The target is a DUF695 domain-containing protein, or possibly one domain of it, from an unclassified Bradyrhizobium. Its site spans several strands and the neighbouring helices and loops, mixing hydrophobic and charged side chains.

Target sequence: MIVSKLVLPEEVHSLREFRQRELPGFATVNIALQAFEFKALFPWHLSVLIRYVDCIEHRLPSDDEQKLLYSFEGRLDPLIKANNNALFLARVTHDCFREIIWRVRDPDAVDAVLRQILSNKDYRREFDYRIDDDPKWEKAAWHLGSRPTAH

Starting antibody Fv: VH: QVQLVQSGGEVKKPGASVKVSCKASGYSFDKQAISWVRQAPGQGLEWMGWINLFRRKTNYEQKFQGRVTMTTDTSTGTAYMELRSLTSDDTAVYYCARNFGPPVSDGGRIIFEVWGQGTTVTVSS VL: DIQLTQSPDSLAVSLGERATINCKSSQSLYDSDNEINYLAWYQQKPGQPPKLLIYWASKRASGVPDRFSGSGSGTDFTLTISSLQAEDVAVYYCQQNLELPVTFGGGTKVDIK

Folding the sequences together gives this model.
Amino acid sequence: MIVSKLVLPEEVHSLREFRQRELPGFATVNIALQAFEFKALFPWHLSVLIRYVDCIEHRLPSDDEQKLLYSFEGRLDPLIKANNNALFLARVTHDCFREIIWRVRDPDAVDAVLRQILSNKDYRREFDYRIDDDPKWEKAAWHLGSRPTAH
Amino acid sequence: QVQLVQSGGEVKKPGASVKVSCKASGYSFDKQAISWVRQAPGQGLEWMGWINLFRRKTNYEQKFQGRVTMTTDTSTGTAYMELRSLTSDDTAVYYCARNFGPPVSDGGRIIFEVWGQGTTVTVSS
Amino acid sequence: DIQLTQSPDSLAVSLGERATINCKSSQSLYDSDNEINYLAWYQQKPGQPPKLLIYWASKRASGVPDRFSGSGSGTDFTLTISSLQAEDVAVYYCQQNLELPVTFGGGTKVDIK
């Protein structure tokens, strides 16, 4: 498929609270992807995991730490999305970690960007990433399910 | 696709140590979580522990506390499990396994998505 | 620690017939906050490492044939092979991942009758 003909859905964010191991967590999910018909074009799951340092009550980030985390995301997002290469899936905060997740078409382009940032030490918080081949979107099931429902 | 390739089988005497390696490949940075699971001949699966360098978490099953050390060499993408003070009860196939990942940051809710081929360790006098 | 009891220990099933494997947990694996049952199923063929089949009690892992399905909630779980094939001869293990230490069931050996 020619990428220039692909119209990506406008993001629709929904905030979701959860608890895990007796700690609160928050997930902002791009629910526009629930009905997205061309999921198969974005078979790669990119997870960027950031350790936040100013981790306050209930192990959530302070207001200043939030600003720092959003600032870094704001730098990553356009680089990762370049050439319609990615869809924002979710941002999750829990237990002194922030995870930012994209669905990706060309993993080499994203890998090169992230390796350059790591190599240049162009970050204010330690982070790591993984990119998984996930053509059936299994790794997005928790995020895009309203919840793993009792079935 | 991620693959885990382990070091070859070993024969050890009681009291010795063994160090098994597990090399990961793919688009992963080397600090991801790795579990170690063993299987004695004709027996079931036994979880030994888990390491995630990025999360600075290591958790060893109580039975192995004090005898096992799990490490990762990030420059080569290789995880290691060292088991000390071997006895014949430690004769088993040792597997490394990679965690599924979601949901977020839960190092304690482990699903073994990818397994290494196994390393046979035989402890005999 | 959470104990998992599998039944039966072994099972012989004719080609094309249904195989049913049960796993019972000493305590509930259901997390109401996430609405997830933290149970997985693995297949281990002779001479091979285990392979993930099912996670969260009922979700099929990538590349797993549709004939494999998981069901159950709380303490009682089932793995079903709807139409047994020759390549399904293996030992099947359940595994809980609600809490550490991770524990496995004792295994169920499935053979062709």
């Amino acid at each position: 498929m020619i990428v220039s003909k692909l119209v990506l859905p406008e993001e629709v964010h929904s905030l979701r609270e959860f608890r895990q191991r007796e700690l609160p967590g928050f997930a902002t999910v791009n629910i526009a992807l629930q009905a997205f018909e061309f999921k198969a074009l974005f078979p790669w799951h990119l997870s960027v995991l950031i350790r936040y340092v100013d981790c306050i009550e209930h192990r959530l980030p302070s207001d200043d730490e939030q600003k720092l985390l959003y600032s870094f995301e704001g730098r990553l997002d356009p680089l990762i999305k370049a050439n319609n290469n990615a869809l924002f899936l979710a941002r999750v905060t829990h237990d002194c970690f922030r995870e930012i997740i994209w669905r990706v078409r060309d993993p080499d382009a994203v890998d090169a960007v992230l390796r350059q940032i790591l190599s240049n030490k162009d970050y204010r918080r330690e982070f790591d990433y993984r990119i998984d081949d996930d053509p059936k979107w299994e790794k997005a099931a928790w995020h895009l399910g309203s919840r793993p429902t009792a079935h | 696709q991620v693959q885990l390739v382990q070091s070859g089988g070993e024969v050890k005497k009681p009291g010795a140590s063994v160090k098994v390696s597990c090399k990961a490949s793919g688009y992963s940075f080397d600090k991801q979580a790795i579990s170690w699971v063993r299987q004695a001949p004709g027996q079931g699966l036994e979880w030994m522990g888990w390491i995630n360098l990025f999360r600075r978490k290591t958790n060893y099953e109580q039975k192995f506390q004090g005898r096992v050390t799990m490490t990762t060499d990030t420059s080569t993408g290789t995880a290691y499990m060292e088991l000390r003070s071997l006895t014949s009860d430690d004769t088993a196939v040792y597997y490394c396994a990679r965690n599924f990942g979601p949901p977020v940051s839960d190092g304690g809710r482990i699903i073994f998505e990818v397994w290494g081929q196994g390393t046979t360790v035989t402890v005999s006098s | 620690d959470i104990q998992l009891t599998q039944s039966p220990d072994s099972l012989a099933v004719s080609l094309g017939e249904r195989a049913t494997i049960n796993c019972k947990s000493s305590q509930s694996l259901y997390d109401s906050d996430n609405e997830i049952n933290y149970l997985a199923w693995y297949q281990q063929k002779p001479g091979q490492p285990p392979k993930l089949l099912i996670y969260w009690a009922s979700k099929r892992a990538s590349g797993v044939p549709d004939r494999f399905s998981g069901s159950g909630s709380g303490t009682d779980f089932t793995l079903t092979i709807s139409s047994l094939q020759a390549e399904d001869v293996a030992v099947y293990y359940c595994q809980q991942n609600l809490e550490l230490p991770v524990t496995f069931g004792g295994g169920t050996k499935v053979d062709i009758k």

All structures are computed, and effects on binding are inferred from those models rather than measured. Numbering is sequential along each chain. Antibody residues are marked heavy or light, and unmarked residues are the target's. Each mutant is made from and compared with the template, the best design so far.

Is predicted binding stronger or weaker on changing heavy proline 103 to serine and heavy aspartate 106 to proline? In CDR-H3, the first grazes Gln20 and the second packs against it. Much stronger, and this mutant becomes the template. Heavy Ser103 makes no steady contact, but heavy Pro106 rests on Phe18, Gln20 and Trp142. A nonpolar ring plausibly suits these aromatics better than a carboxylate, though either replacement could be responsible.

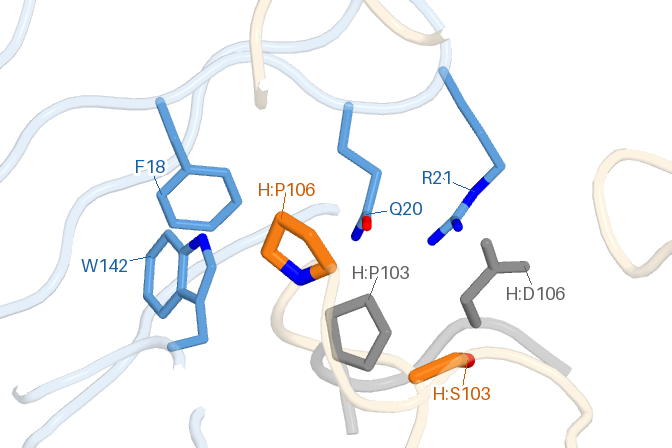
Heavy proline 103 to serine and aspartate 106 to proline near Phe18, Gln20, Arg21 and Trp142, with old side chains gray, new ones orange and target residues blue. Only one of the repeated predictions is pictured each time, with dashes for its possible hydrogen bonds; the description keeps to bonds found in a majority of the models.

Is affinity likely to be gained or lost with heavy arginine 56 to glutamate and light isoleucine 36 to tyrosine? The arginine lies against Arg51, and the isoleucine brushes Trp142. Likely neither. Light Tyr36 packs on Trp142, while heavy Glu56 hardly reaches Arg51 despite the opposite charge. Gains and losses may cancel.

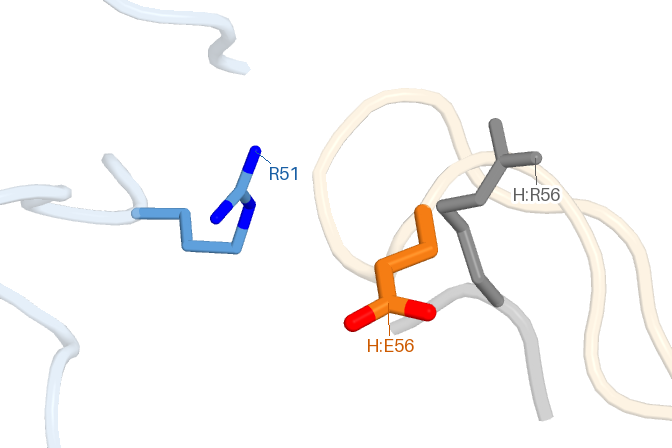
Heavy arginine 56 to glutamate beside Arg51.

Do heavy arginine 98 to leucine and heavy serine 105 to arginine push predicted affinity up or down? The arginine forms a salt bridge with Asp132 and lies against Arg130, while the serine touches Trp142. Far down. The antibody adopts a different pose, with heavy Leu98 out of contact and heavy Arg105 near the like-charged Lys121. The lost bridge and the added charge are both suspects.

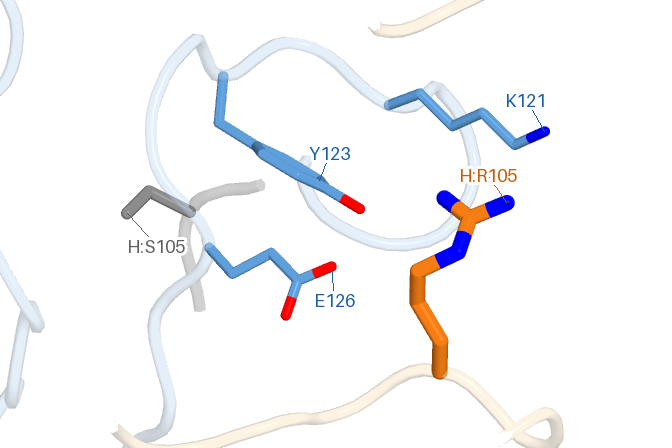
Heavy serine 105 to arginine with Lys121, Tyr123 and Glu126.

Which word fits modelled binding after heavy arginine 98 to serine and light tyrosine 38 to glycine, stronger or weaker? The arginine pairs with Asp132, and the tyrosine skims Gln20. Weaker. Heavy Ser98 only grazes Arg130, light Gly38 has no stable contact, and light Trp56 leaves Trp142. The missing salt bridge is again a likely cause.

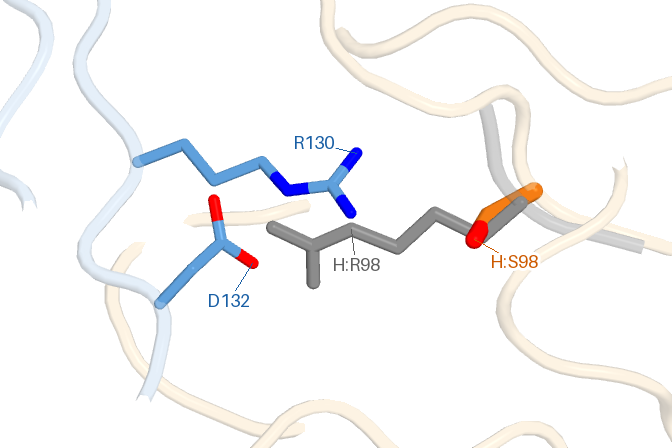
Heavy arginine 98 to serine with Arg130 and Asp132.

Would you expect a gain or loss of affinity from heavy arginine 56 to valine and light tyrosine 55 to alanine? The arginine meets Arg51, and the framework tyrosine brushes Glu138. A large predicted loss. Neither new residue holds a contact, light Trp56 leaves Trp142, and light Ser62 loses its backbone hydrogen bond to Glu138. The tyrosine may support neighbouring CDR-L2.

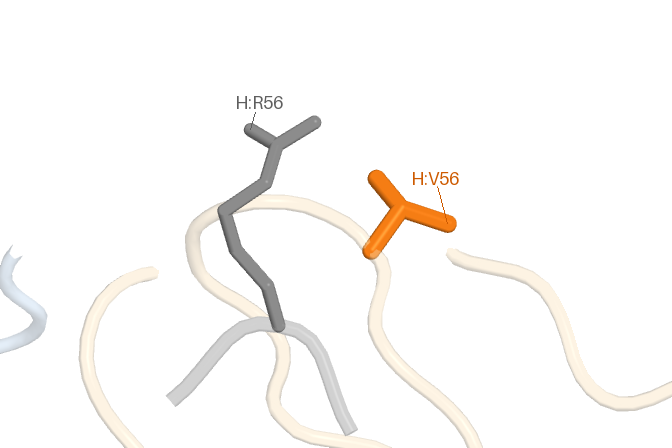
Heavy arginine 56 to valine, with no target residue close enough to draw.

Which way does computed affinity move with heavy arginine 55 to leucine and heavy proline 106 to tryptophan? The arginine rests on Phe97, the proline on Phe18, Gln20 and Trp142. Down. Heavy Leu55 still packs on Phe97, but heavy Trp106 merely skims Gln20, Glu138 and Lys139. It may be too bulky for the proline's niche.

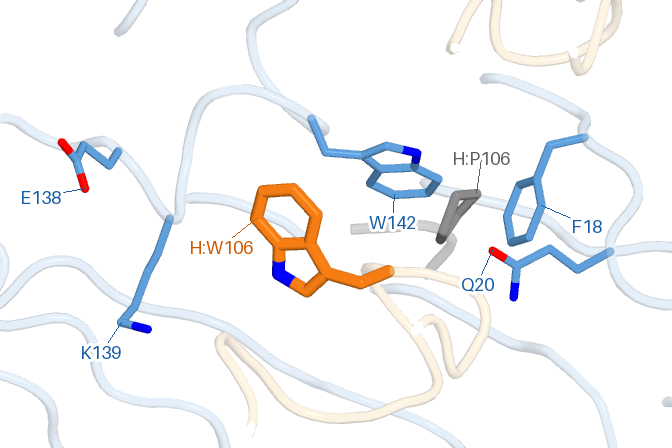
Heavy proline 106 to tryptophan with Phe18, Gln20, Glu138, Lys139 and Trp142.

Should binding be stronger or weaker with heavy arginine 56 to aspartate and heavy phenylalanine 100 to tyrosine? The arginine touches Arg51. The phenylalanine packs on Glu138 and Lys139, with backbone hydrogen bonds to Arg130 and Lys139. Weaker, by prediction. Both new residues make only glancing contacts. Since an acid at heavy 56 was tolerated earlier, the tyrosine's added hydroxyl is the likelier problem.

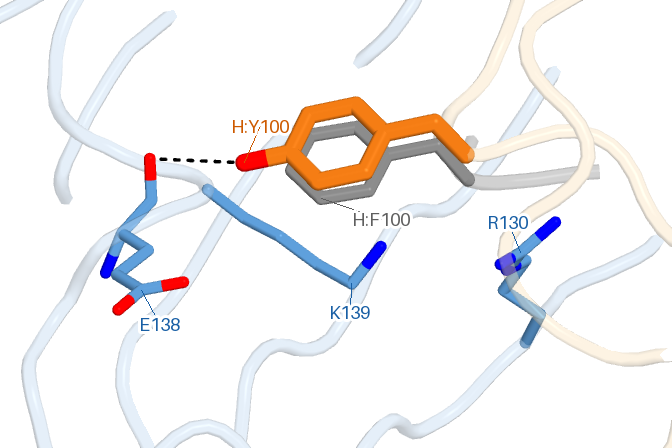
Heavy phenylalanine 100 to tyrosine with Arg130, Glu138 and Lys139.

Are heavy leucine 53 to phenylalanine and heavy phenylalanine 54 to tyrosine likely to gain or lose affinity? In CDR-H2, the leucine has no steady contact, while the phenylalanine nestles among Leu49, Ile50, Arg51, Phe97, Glu126, Phe127 and Asp128. Likely to lose it. Heavy Tyr54 retains only Asp128, and heavy Phe53 adds no contact. The pocket may reject a hydroxyl, or the larger neighbour may displace the loop.

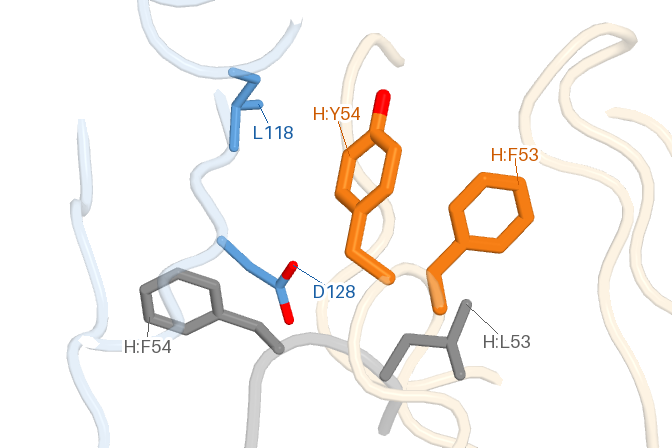
Heavy leucine 53 to phenylalanine and phenylalanine 54 to tyrosine with Leu118 and Asp128.

In your view, do heavy serine 28 to proline and heavy phenylalanine 100 to threonine send affinity up or down? The serine lacks a stable partner, and the phenylalanine engages Arg130, Glu138 and Lys139. Down, in the model. Heavy Pro28 gains a backbone hydrogen bond with Arg115, but the pose shifts and heavy Tyr27 loses its bond to Asp108. Heavy Thr100 only brushes Arg130 and Lys139, perhaps being too small to replace the ring.

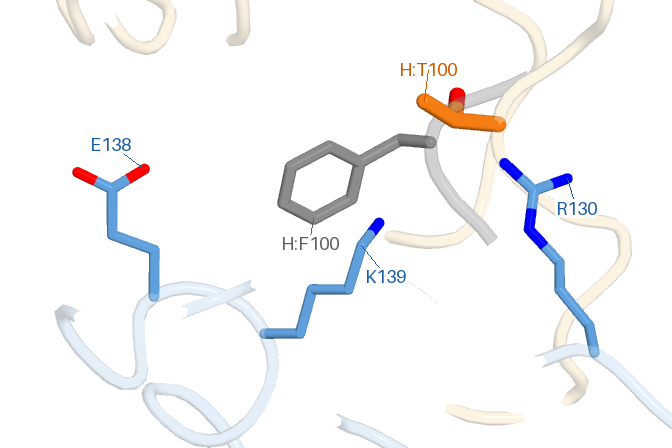
Heavy phenylalanine 100 to threonine with Arg130, Glu138 and Lys139.

Is modelled binding stronger or weaker with heavy tyrosine 27 to tryptophan and heavy phenylalanine 100 to leucine? The tyrosine, in CDR-H1, packs on Trp44, Pro107, Asp111 and Ile131 and hydrogen-bonds to Asp108 and the Ile131 backbone. The phenylalanine lies against Glu138 and Lys139. Much weaker. Heavy Trp27 keeps these contacts except the backbone bond, whereas heavy Leu100 scarcely reaches Arg130 and Lys139. Hydrophobicity alone seems insufficient at heavy 100.

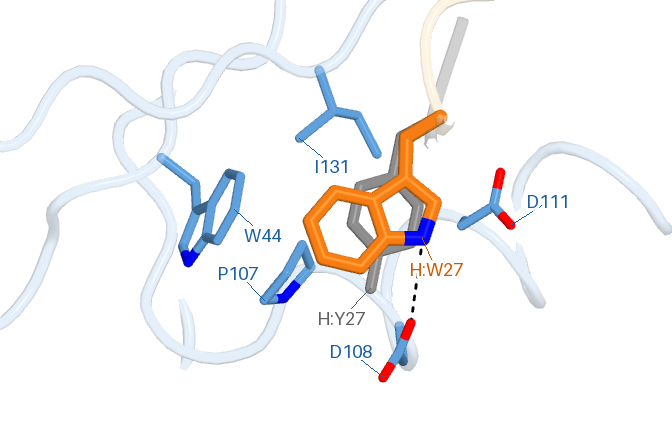
Heavy tyrosine 27 to tryptophan with Trp44, Pro107, Asp108, Asp111 and Ile131.

Is a gain or loss of affinity likelier with heavy serine 103 to phenylalanine and heavy proline 106 to isoleucine? The serine has no firm contact, and the proline touches Phe18, Gln20 and Trp142. Neither; predicted affinity holds. Heavy Phe103 grazes Gln20, heavy Ile106 loses contact, and light Asn34 moves its hydrogen bond from Arg19 to Trp142. The proline's packing thus appears dispensable here, so the earlier gain may partly reflect removing the aspartate.

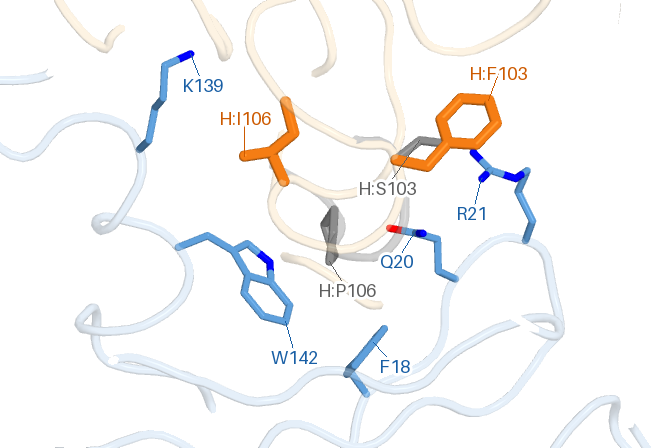
Heavy serine 103 to phenylalanine and proline 106 to isoleucine with Phe18, Gln20, Arg21, Lys139 and Trp142.

Does predicted affinity rise or fall with heavy arginine 98 to glutamate and light isoleucine 36 to arginine? The old residues bridge to Asp132 and brush Trp142, respectively. It falls sharply. Heavy Glu98 finds no partner, light Arg36 skims Ala141, and heavy Asn99 and heavy Phe100 each lose a backbone hydrogen bond. Reversing the charge near Asp132 probably unsettles CDR-H3.

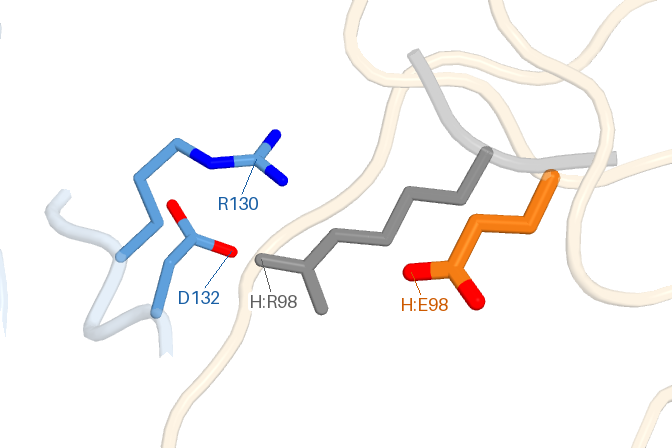
Heavy arginine 98 to glutamate with Arg130 and Asp132.

Would you call binding stronger or weaker after light asparagine 34 to glutamate and light tyrosine 38 to serine? In CDR-L1, the asparagine hydrogen-bonds to the Arg19 backbone and the tyrosine grazes Gln20. About equal, as computed. Light Glu34 touches Gln20, Trp142 and Arg147 only faintly, and light Ser38 has no steady contact. These positions appear peripheral.

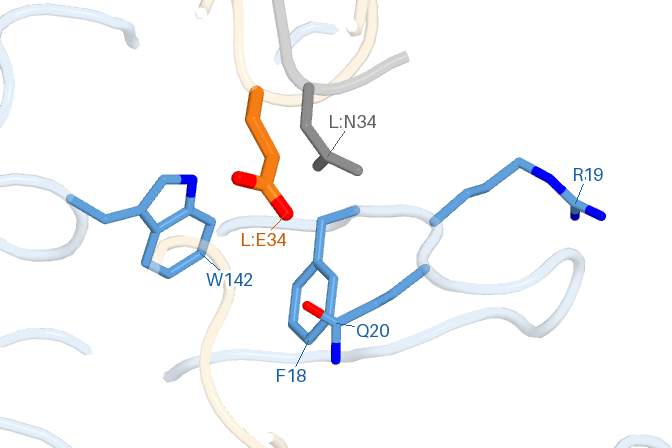
Light asparagine 34 to glutamate with Phe18, Arg19, Gln20 and Trp142.

Is a mutant with heavy phenylalanine 54 to arginine and heavy phenylalanine 100 to leucine likely to gain or lose affinity? One ring fills the pocket by Leu49 and Phe97, and the other packs on Glu138 and Lys139. Likely to lose a great deal. Heavy Arg54 bridges to Asp128 but packs only on Phe97, and heavy Leu100 keeps just the backbone bond to Lys139. One salt bridge apparently cannot repay so much lost packing.

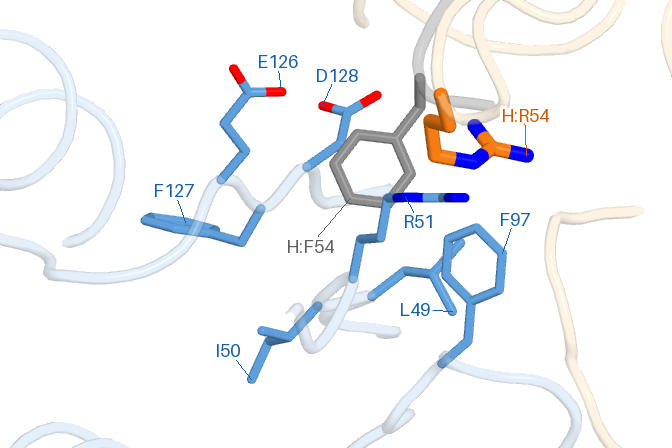
Heavy phenylalanine 54 to arginine with Leu49, Ile50, Arg51, Phe97, Glu126, Phe127 and Asp128.

Do heavy arginine 98 to phenylalanine and light aspartate 33 to leucine move modelled affinity up or down? The arginine pairs with Asp132, and the aspartate lies against Arg19. Far down. The complex cannot be placed reliably, so no new contacts can be read. The result fits the other losses of heavy Arg98, though light Leu33 may contribute.

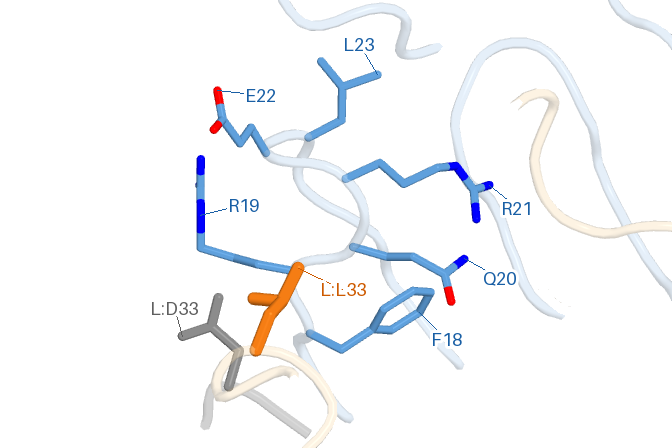
Light aspartate 33 to leucine, laid onto the template's pose beside Phe18 through Leu23.

Is predicted binding stronger or weaker with heavy arginine 109 to tyrosine and light glutamate 35 to glutamine? The arginine sits near the like-charged Arg21, and the glutamate has no steady contact. Stronger, and this mutant becomes the template. Heavy Tyr109 packs on Arg21, plausibly trading repulsion for a favorable ring contact, and heavy Ser28 now engages Tyr129. Light Gln35 stays out of contact, although its effect is not tested alone.

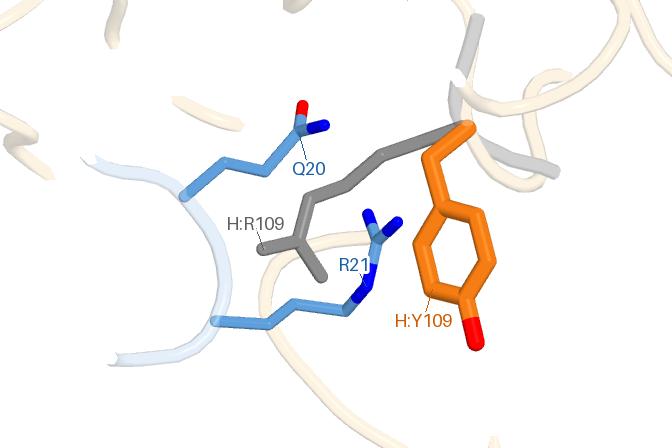
Heavy arginine 109 to tyrosine with Gln20 and Arg21.

Should affinity be gained or lost with heavy serine 28 to isoleucine and light alanine 61 to asparagine? The serine hydrogen-bonds to Asp128 and the Tyr129 backbone, while the alanine brushes Glu138. Lost, by prediction. Heavy Ile28 packs on Arg130 but has no hydroxyl to keep those bonds, a likely cost. Light Asn61 still only skims Glu138.

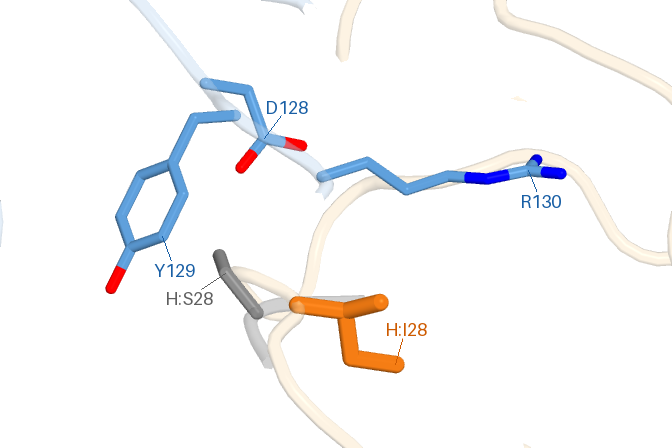
Heavy serine 28 to isoleucine with Asp128, Tyr129 and Arg130.

The best design carries heavy Ser103, heavy Pro106, heavy Tyr109 and light Gln35. Its interface is modelled with confidence, and it is predicted to bind far better than the start.

Its sequence: VH: QVQLVQSGGEVKKPGASVKVSCKASGYSFDKQAISWVRQAPGQGLEWMGWINLFRRKTNYEQKFQGRVTMTTDTSTGTAYMELRSLTSDDTAVYYCARNFGPSVSPGGYIIFEVWGQGTTVTVSS VL: DIQLTQSPDSLAVSLGERATINCKSSQSLYDSDNQINYLAWYQQKPGQPPKLLIYWASKRASGVPDRFSGSGSGTDFTLTISSLQAEDVAVYYCQQNLELPVTFGGGTKVDIK

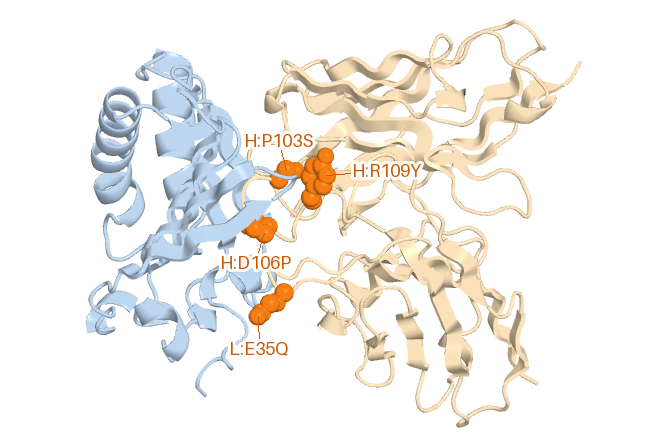
The whole final complex, with the target pale blue, the antibody pale orange and side chains that differ from the start as orange spheres.

Since replacements always come in pairs, each preference is an inference. The predictions favor an interface carried mainly by the heavy chain: arginine at heavy 98 for Asp132, phenylalanine at heavy 54 for the pocket by Leu49 and Phe97, and phenylalanine at heavy 100 against Glu138 and Lys139. They also favor an aromatic at heavy 27 by Trp44, a small hydrogen-bonding residue at heavy 28, a modest nonpolar one at heavy 106, and tyrosine at heavy 109 against Arg21. Light Tyr55 seems worth keeping, while light 34 and light 38 appear more forgiving. The predictions argue against removing the heavy 98 arginine, altering either phenylalanine even by a hydroxyl, or placing an acid or a bulky ring at heavy 106.